Q: The target is a DUF503 family protein from a Deltaproteobacteria bacterium.

Target sequence: MWVAAGKIILDFYGNQNIKEKRHQMAALLADVHKEFNASAVEVADFDDLERCVIGLALAAGTEQGARSAMKRLLEHIDSNAFARVMVEDTDVFGYD

Starting nanobody, numbered sequentially along the chain: EVQLVESGGGLVQAGGSLRLSCVASGITISTNVLAWYRQPPGNERDWVATIGSKLTSYADSVKGRFTVSRDNAKNTLYLQMNSLEPEDTATYYCWDGSNRIWGQGTLVTVSS

A model of the two together, with the target as the first chain:
């Protein structure tokens, strides 16, 4: 069994108040949970208007499967979100 | 010249509908993060709705009544406003968050 995990930093485009970010984050996280079998959670920068940090995790049967699934998840977030992915810090771990 | 120009505002009875348009010129907005804001008389500008490439997000006060959309062929952002209430009275502005550009605003007045 293989696990892909990551921390990503998102830059949002021009939010004027925290209410916007909270609604945008809710929409993004719901979309990820709907389209991917993955965990996605906000982990830092909760009060920043234009930035957040998201933790991601998913499981796969093979190392390459885990890498491919994480890549697809990150591409989905970058192309469909209200935000641009600025930093990706991801790893894949083997579990016996 | 890069411009966003809103139109479609006016006077409407409570319960009525309006569609606002925001036409972009000098830029292409097809994948931009775009938003609608409104400024009620005597109050601060407040967020209404945002559209990214596919996802949309709405303020609680307008959810279910307002729909944001985009027509890339016309380079235009829309806000469909249904079930209008007097509290929706405001100047409505479009915002291109990707380029950080405001429109000039269009006034919506909802009478009871």
């Amino acid at each position: 069994m293989w696990v892909a995990a990551g921390k990503i930093i998102l830059d949002f485009y021009g939010n004027q108040n925290i209410k916007e970010k909270r609604h945008q984050m809710a929409a993004l996280l719901a979309d990820v949970h709907k389209e991917f079998n993955a965990s996605a959670v906000e982990v830092a920068d909760f009060d920043d208007l234009e930035r957040c940090v998201i933790g991601l995790a998913l499981a796969a049967g093979t190392e390459q499967g885990a890498r491919s699934a994480m890549k697809r998840l990150l591409e989905h977030i970058d192309s469909n979100a209200f935000a641009r992915v600025m930093v990706e810090d991801t790893d894949v771990f083997g579990y016996d | 010249e890069v411009q966003l120009v809103e139109s479609g505002g006016g006077l409407v009875q409570a319960g009525g509908s309006l569609r606002l348009s925001c036409v972009a010129s000098g830029i292409t907005i097809s994948t931009n993060v775009l938003a609608w804001y409104r400024q009620p008389p005597g109050n601060e500008r407040d967020w209404v709705a945002t559209i990214g490439s596919k996802l949309t997000s709405y303020a609680d006060s307008v959810k279910g009544r307002f729909t944001v959309s985009r027509d890339n062929a016309k380079n235009t952002l829309y806000l469909q406003m249904n079930s209008l209430e007097p509290e929706d009275t405001a100047t409505y502005y479009c915002w291109d968050g990707s380029n950080r550009i405001w429109g000039q605003g269009t006034l919506v007045t909802v009478s009871s």

A: All structures and binding outcomes here are computed predictions, not measurements.

Q: The first round changes the binder from T to I at position 50 and G to V at position 97. How does it fare?

A: It underperforms badly in silico. In the starting design, T50 in CDR2 rests against target F82, and G97 in CDR3 grazes target Y13 and G14. Both substitutions add hydrophobic bulk and may crowd those spots, but the variant has no reliable placement to confirm this.

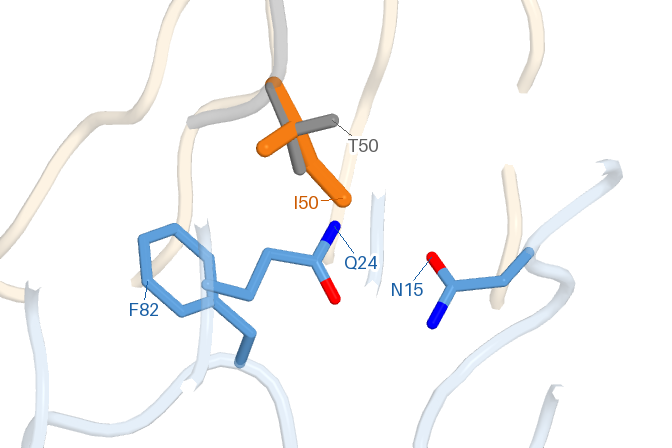
T to I at position 50, overlaid on the starting pose near target N15, Q24 and F82, with the old side chain gray, the new one orange and target residues blue. Only one of the repeated predictions is pictured each time, with dashes for its possible hydrogen bonds; the description keeps to bonds found in a majority of the models.

Q: What about L to K at position 55 with W to N at position 95?

A: The pair ranks far lower, and its pose is uncertain. Binder L55 in CDR2 nestles among target L28, D31, N80 and F82, while W95 in CDR3 lies against target G14 and hydrogen-bonds to its backbone. Polar replacements probably give up useful nonpolar contact at either site.

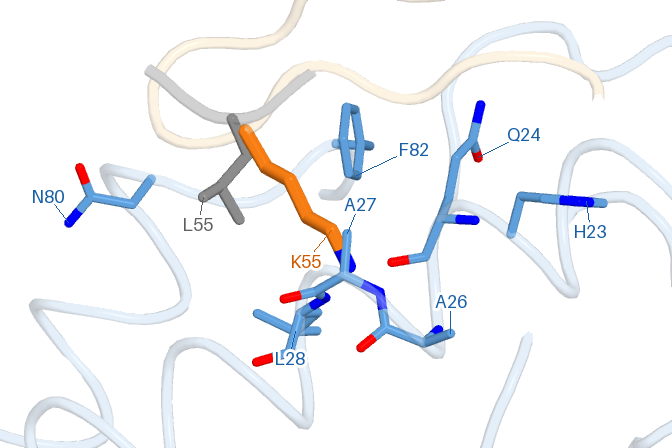
L to K at position 55, overlaid on the starting pose near target A27, L28, N80 and F82.

Q: And V to A at position 33, plus G to I at position 52?

A: The calculation strongly disfavors them and cannot settle on a pose. Binder V33 in CDR1 contacts the rings of target Y13 and F82, and G52 in CDR2 just reaches F82. Alanine may leave a gap, or isoleucine may fit poorly where there was no side chain.

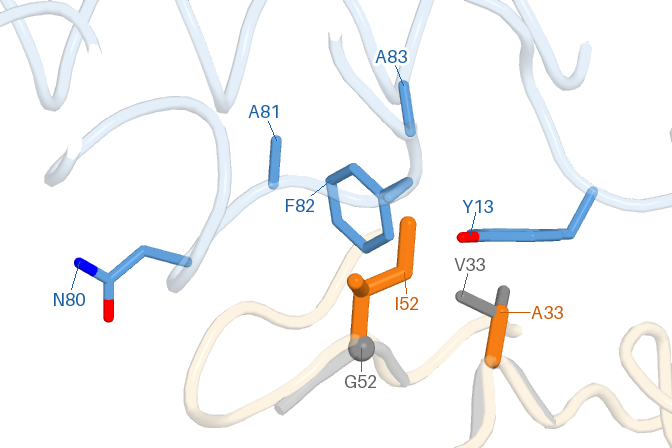
V to A at position 33 and G to I at position 52, overlaid on the starting pose near target Y13 and F82.

Q: What follows from V to Y at position 33 and T to K at position 56?

A: This variant ranks lower, with no trustworthy pose. Tyrosine may be too large for the place binder V33 occupies against target Y13 and F82. Binder T56 only brushes target A27 and F82, though the added charge could also contribute.

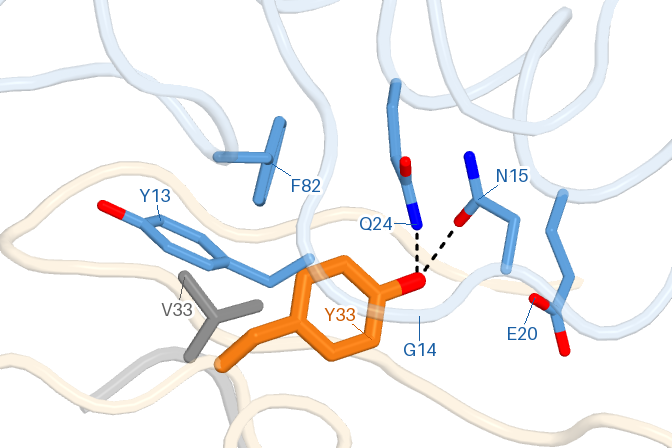
V to Y at position 33, with target Y13, G14, Q24 and F82.

Q: How about L to G at position 55 and R to K at position 100?

A: By the model, it is much less likely to bind. Glycine removes the binder side chain that meets target L28 and F82. Lysine keeps the charge behind binder R100's salt bridge to target E50, but has a shorter reach. Losing the leucine looks the harsher change, although no dependable pose emerges to tell.

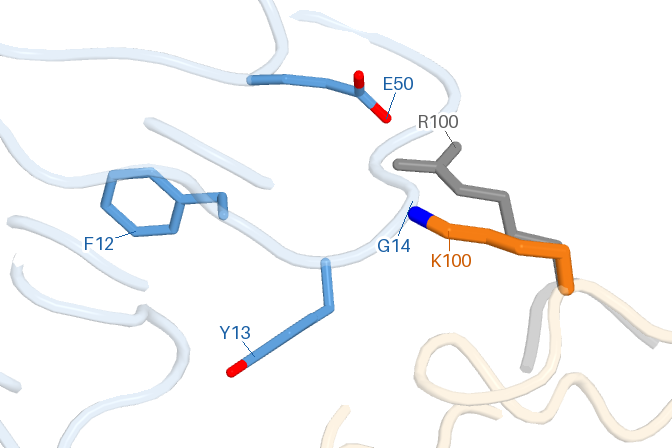
R to K at position 100, overlaid on the starting pose near target Y13, G14 and E50.

Q: What does G to F at position 52 do alone?

A: It is predicted to be very damaging, leaving the complex poorly defined. Binder G52 sits at the edge of target F82. A rigid ring may not fit beside that target loop, or may disturb the shape of CDR2.

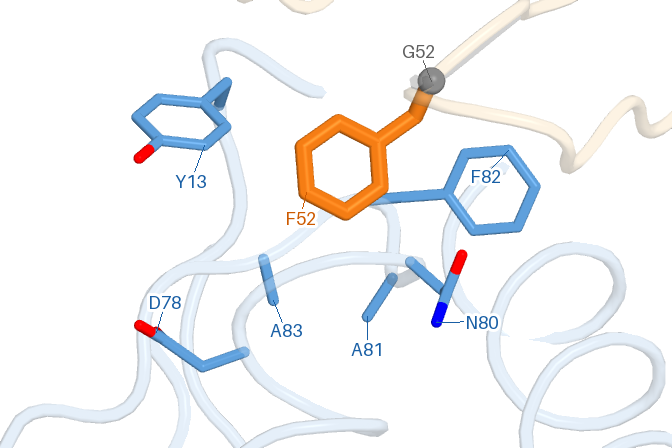
G to F at position 52, overlaid on the starting pose near target N80, A81, F82 and A83.

Q: And T to V at position 50 alone?

A: It ranks far below the incumbent, still the starting design, and has no convincing pose. Valine is about the size of threonine but swaps the hydroxyl for a methyl group. Although binder T50 lies against the nonpolar target F82, its hydroxyl seems to matter, which would also fit the isoleucine result.

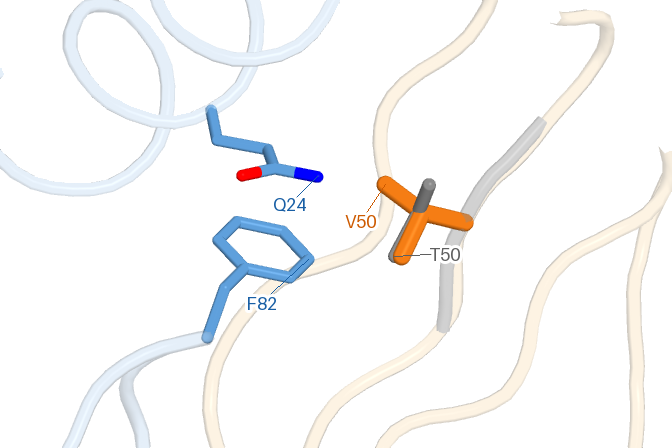
T to V at position 50, overlaid on the starting pose near target Q24 and F82.

Q: The next round pairs V to Y at position 33 with S to R at position 57. What happens?

A: It underperforms heavily in silico, without a reliable pose. Binder S57 in CDR2 hydrogen-bonds to the backbone of target H23 and lies against Q24 and F82, probably leaving little room for arginine. Tyrosine may again crowd target Y13 and F82, so the effects cannot be separated.

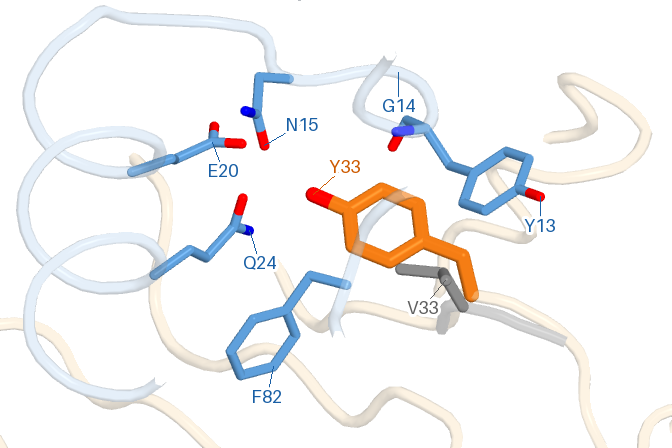
V to Y at position 33, overlaid on the starting pose near target Y13, Q24 and F82.

Q: What about G to F at position 97?

A: The calculation disfavors it sharply and leaves the placement unresolved. Binder G97 makes only glancing contact with target Y13 and G14, but that need not mean there is spare room. Its smallness or backbone flexibility may let CDR3 approach this loop.

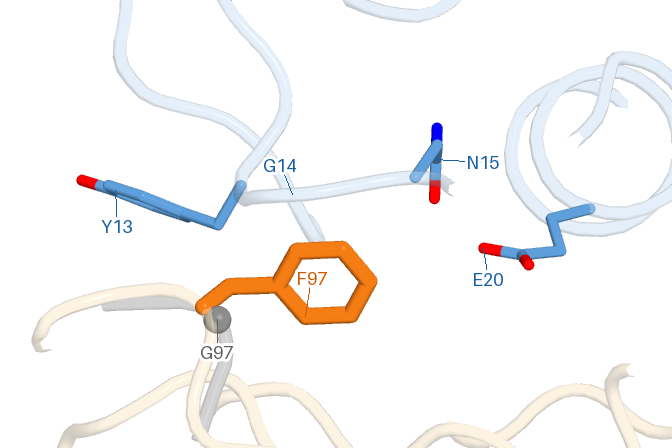
G to F at position 97, overlaid on the starting pose near target Y13, G14 and N15.

Q: And L to I at position 55 with G to A at position 97?

A: These rank far lower, with an uncertain pose. Isoleucine branches closer to the backbone than leucine and may sit differently against target L28 and F82. Alanine adds a methyl near target Y13 and G14. Either shape or space seems tightly constrained.

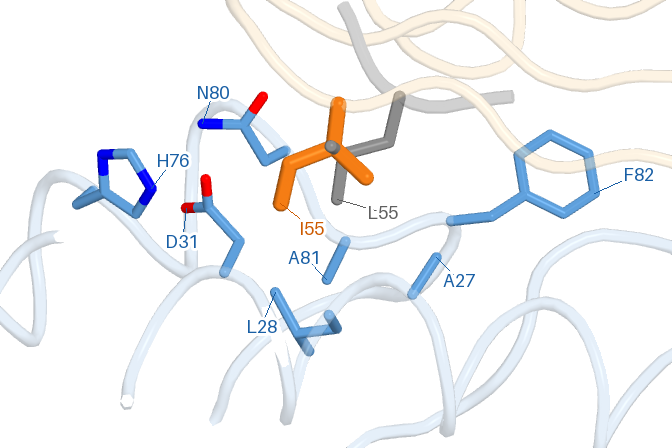
L to I at position 55, with target L28, D31, N80 and F82.

Q: How do S to D at position 53 and Y to R at position 58 fare?

A: The model finds binding much less likely and offers no firm pose. In CDR2, S53 hydrogen-bonds to the backbone of target S79, and Y58 skims target H23. Aspartate cannot normally donate a hydrogen bond as serine can, which may matter, though the arginine could also be responsible.

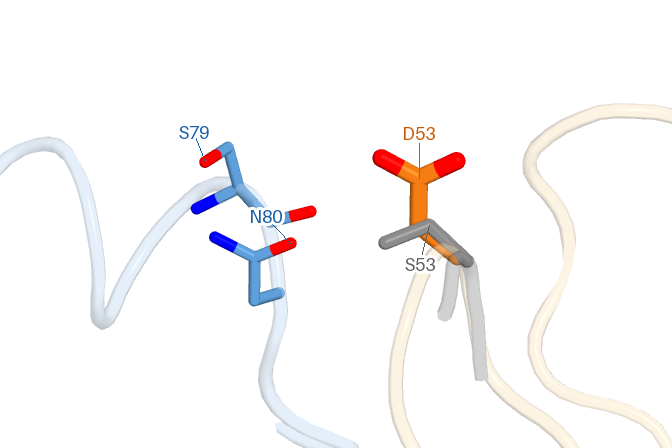
S to D at position 53, overlaid on the starting pose near target S79 and N80.

Q: What about S to R at position 53 and R to Y at position 100?

A: They are predicted to be highly damaging, and the pose becomes doubtful. A long, charged side chain replaces the binder serine beside target S79, while tyrosine cannot keep the salt bridge to target E50. Either could account for the drop.

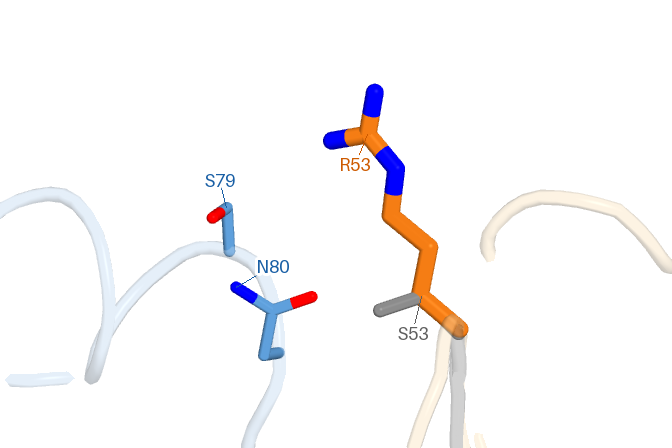
S to R at position 53, overlaid on the starting pose near target S79 and N80.

Q: And L to Q at position 55 with S to R at position 57?

A: This variant also ranks far lower, with no credible placement. Glutamine brings a polar amide to target L28 and F82, and arginine brings bulk to target H23 and Q24. Both may suit the helical face poorly, but neither is tested alone.

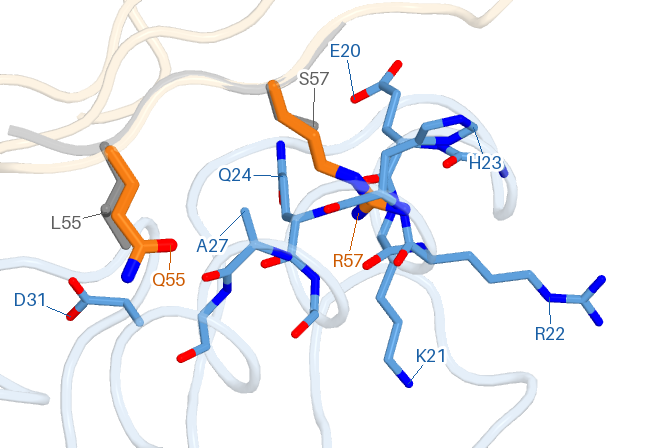
L to Q at position 55 and S to R at position 57, overlaid on the starting pose near target H23, Q24, L28 and D31.

Q: What does S to Y at position 98 do?

A: It is predicted to be tolerated, ranking about level, so the incumbent stays. Binder S98 in CDR3 hardly reaches target Y13, whereas tyrosine lies against it. There seems to be room for a ring, but the extra contact brings no evident gain.

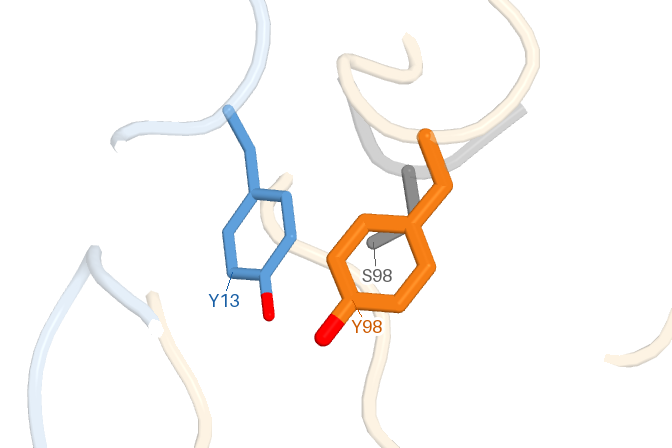
S to Y at position 98, with target Y13.

Q: How about S to N at position 53 and S to A at position 57?

A: The pair outperforms the start in silico and becomes the incumbent. Binder N53 keeps the hydrogen bond to the backbone of target S79. Binder A57 loses serine's bond to target H23 but fits against H23, Q24 and F82. A small nonpolar group may suit that close approach, though the credit cannot be divided.

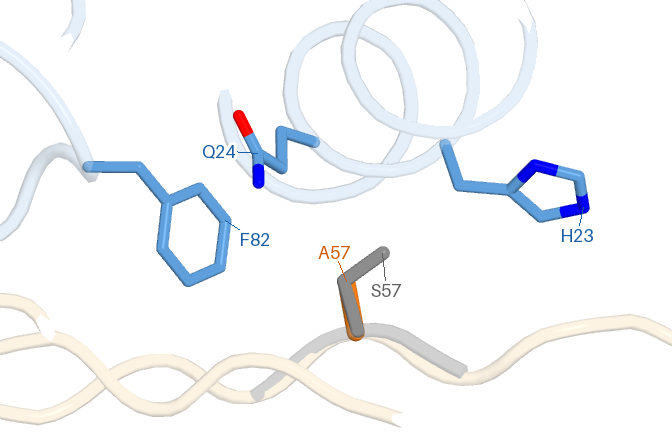
S to A at position 57, with target H23, Q24 and F82.

Q: On that design, what does G to R at position 52 do?

A: It is predicted to be advantageous and is carried forward. Where glycine only grazed target F82, binder R52 hydrogen-bonds to the backbone of target D78, S79 and A81 and lies along S79, N80 and F82. Elsewhere, binder K54 loses its packing with target N80, W95 its hydrogen bond to target G14, and R100 its salt bridge to target E50.

The new bonds apparently outweigh those losses. Arginine is flexible and can donate hydrogen bonds to backbone carbonyls, unlike phenylalanine or isoleucine, although those were tried on the starting design.

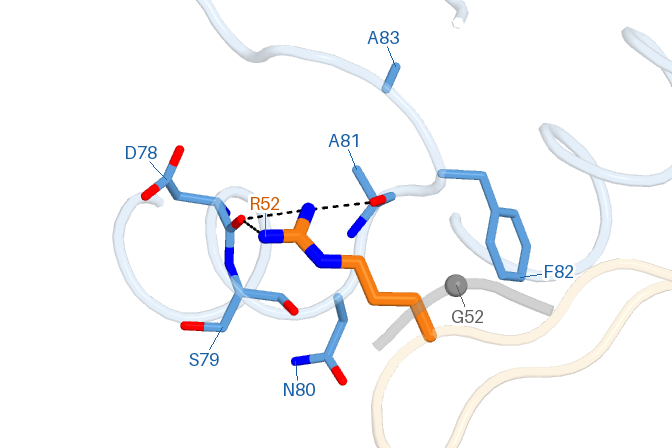
G to R at position 52, with target D78, S79, N80, A81 and F82.

Q: Next come N to D at position 53 and K to D at position 54. What is the result?

A: They rank far below the incumbent, which is kept, and the pose is unreliable. In the incumbent, binder K54 forms salt bridges with target D31 and E35, and N53 bonds to the backbone of target S79. Placing negative charges near that acidic patch probably turns attraction into repulsion.

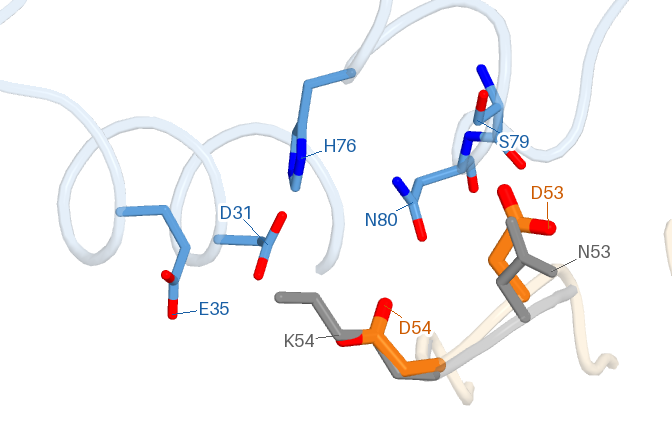
N to D at position 53 and K to D at position 54, overlaid on the incumbent's pose near target D31, E35 and S79.

Q: And N to G at position 53 with Y to W at position 58?

A: The calculation favors this pair, making it the new incumbent. Binder G53 gives up the hydrogen bond to target S79 and only brushes S79 and N80, while W58, like the tyrosine, just skims target H23. Binder R52 loses its bond to S79 but gains packing with target A81, and K54 gains a backbone hydrogen bond to target N80.

Glycine may let CDR2 settle differently, though the tryptophan could contribute. The bond from position 53 appears dispensable, so its loss alone may not explain the aspartate variants.

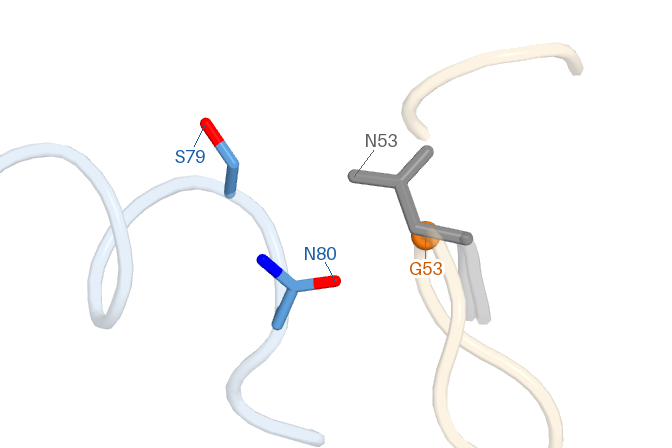
N to G at position 53, with target S79 and N80.

Q: What about I to T at position 51?

A: It ranks about the same and is not carried forward. Either residue at this CDR2 position makes only marginal contact with target F82. Binder D60 gains a salt bridge to target K19 while A57 loses its packing with target H23, changes that may offset each other.

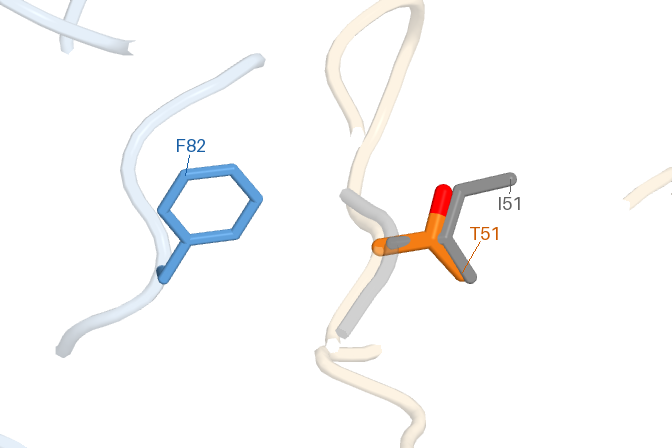
I to T at position 51, with target F82.

Q: Which design ranks highest overall?

A: The one carrying G to R at position 52, S to G at position 53, S to A at position 57 and Y to W at position 58, all in CDR2. It far outperforms the start in silico, and its predicted interface is confident.

Final sequence: EVQLVESGGGLVQAGGSLRLSCVASGITISTNVLAWYRQPPGNERDWVATIRGKLTAWADSVKGRFTVSRDNAKNTLYLQMNSLEPEDTATYYCWDGSNRIWGQGTLVTVSS

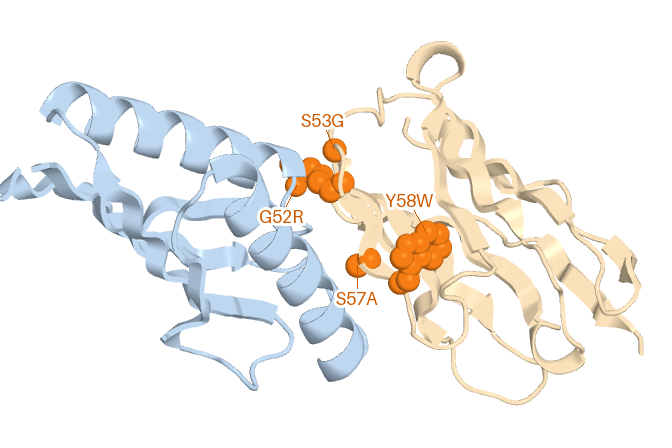
The whole final complex, with the target pale blue, the binder pale orange and the side chains that differ from the start as orange spheres.

Q: What does this target want from a binder?

A: The predictions favor a close fit around target F82, supplied by binder V33, T50, R52, L55 and A57. They favor a compact hydrophobic residue at 33, leucine at 55 against target L28, and a small residue at 57, though these positions were only changed in pairs. Threonine is preferred at 50, where it hydrogen-bonds to target Q24 in the final model. The clearest single gain is arginine at 52, which ends up bonding to the backbone of target D78, A81 and A83, with glycine beside it at 53.

Around that core, the binder's framework residues Y37, W47 and D60 engage target Q16, E20 and H23, and binder W95 rests against target Y13. The predictions argue against phenylalanine at 52 or 97 and against losing the hydroxyl at 50. Less certainly, they disfavor any side chain at 97, arginine at 57, and acidic residues at 53 and 54, near target D31 and E35.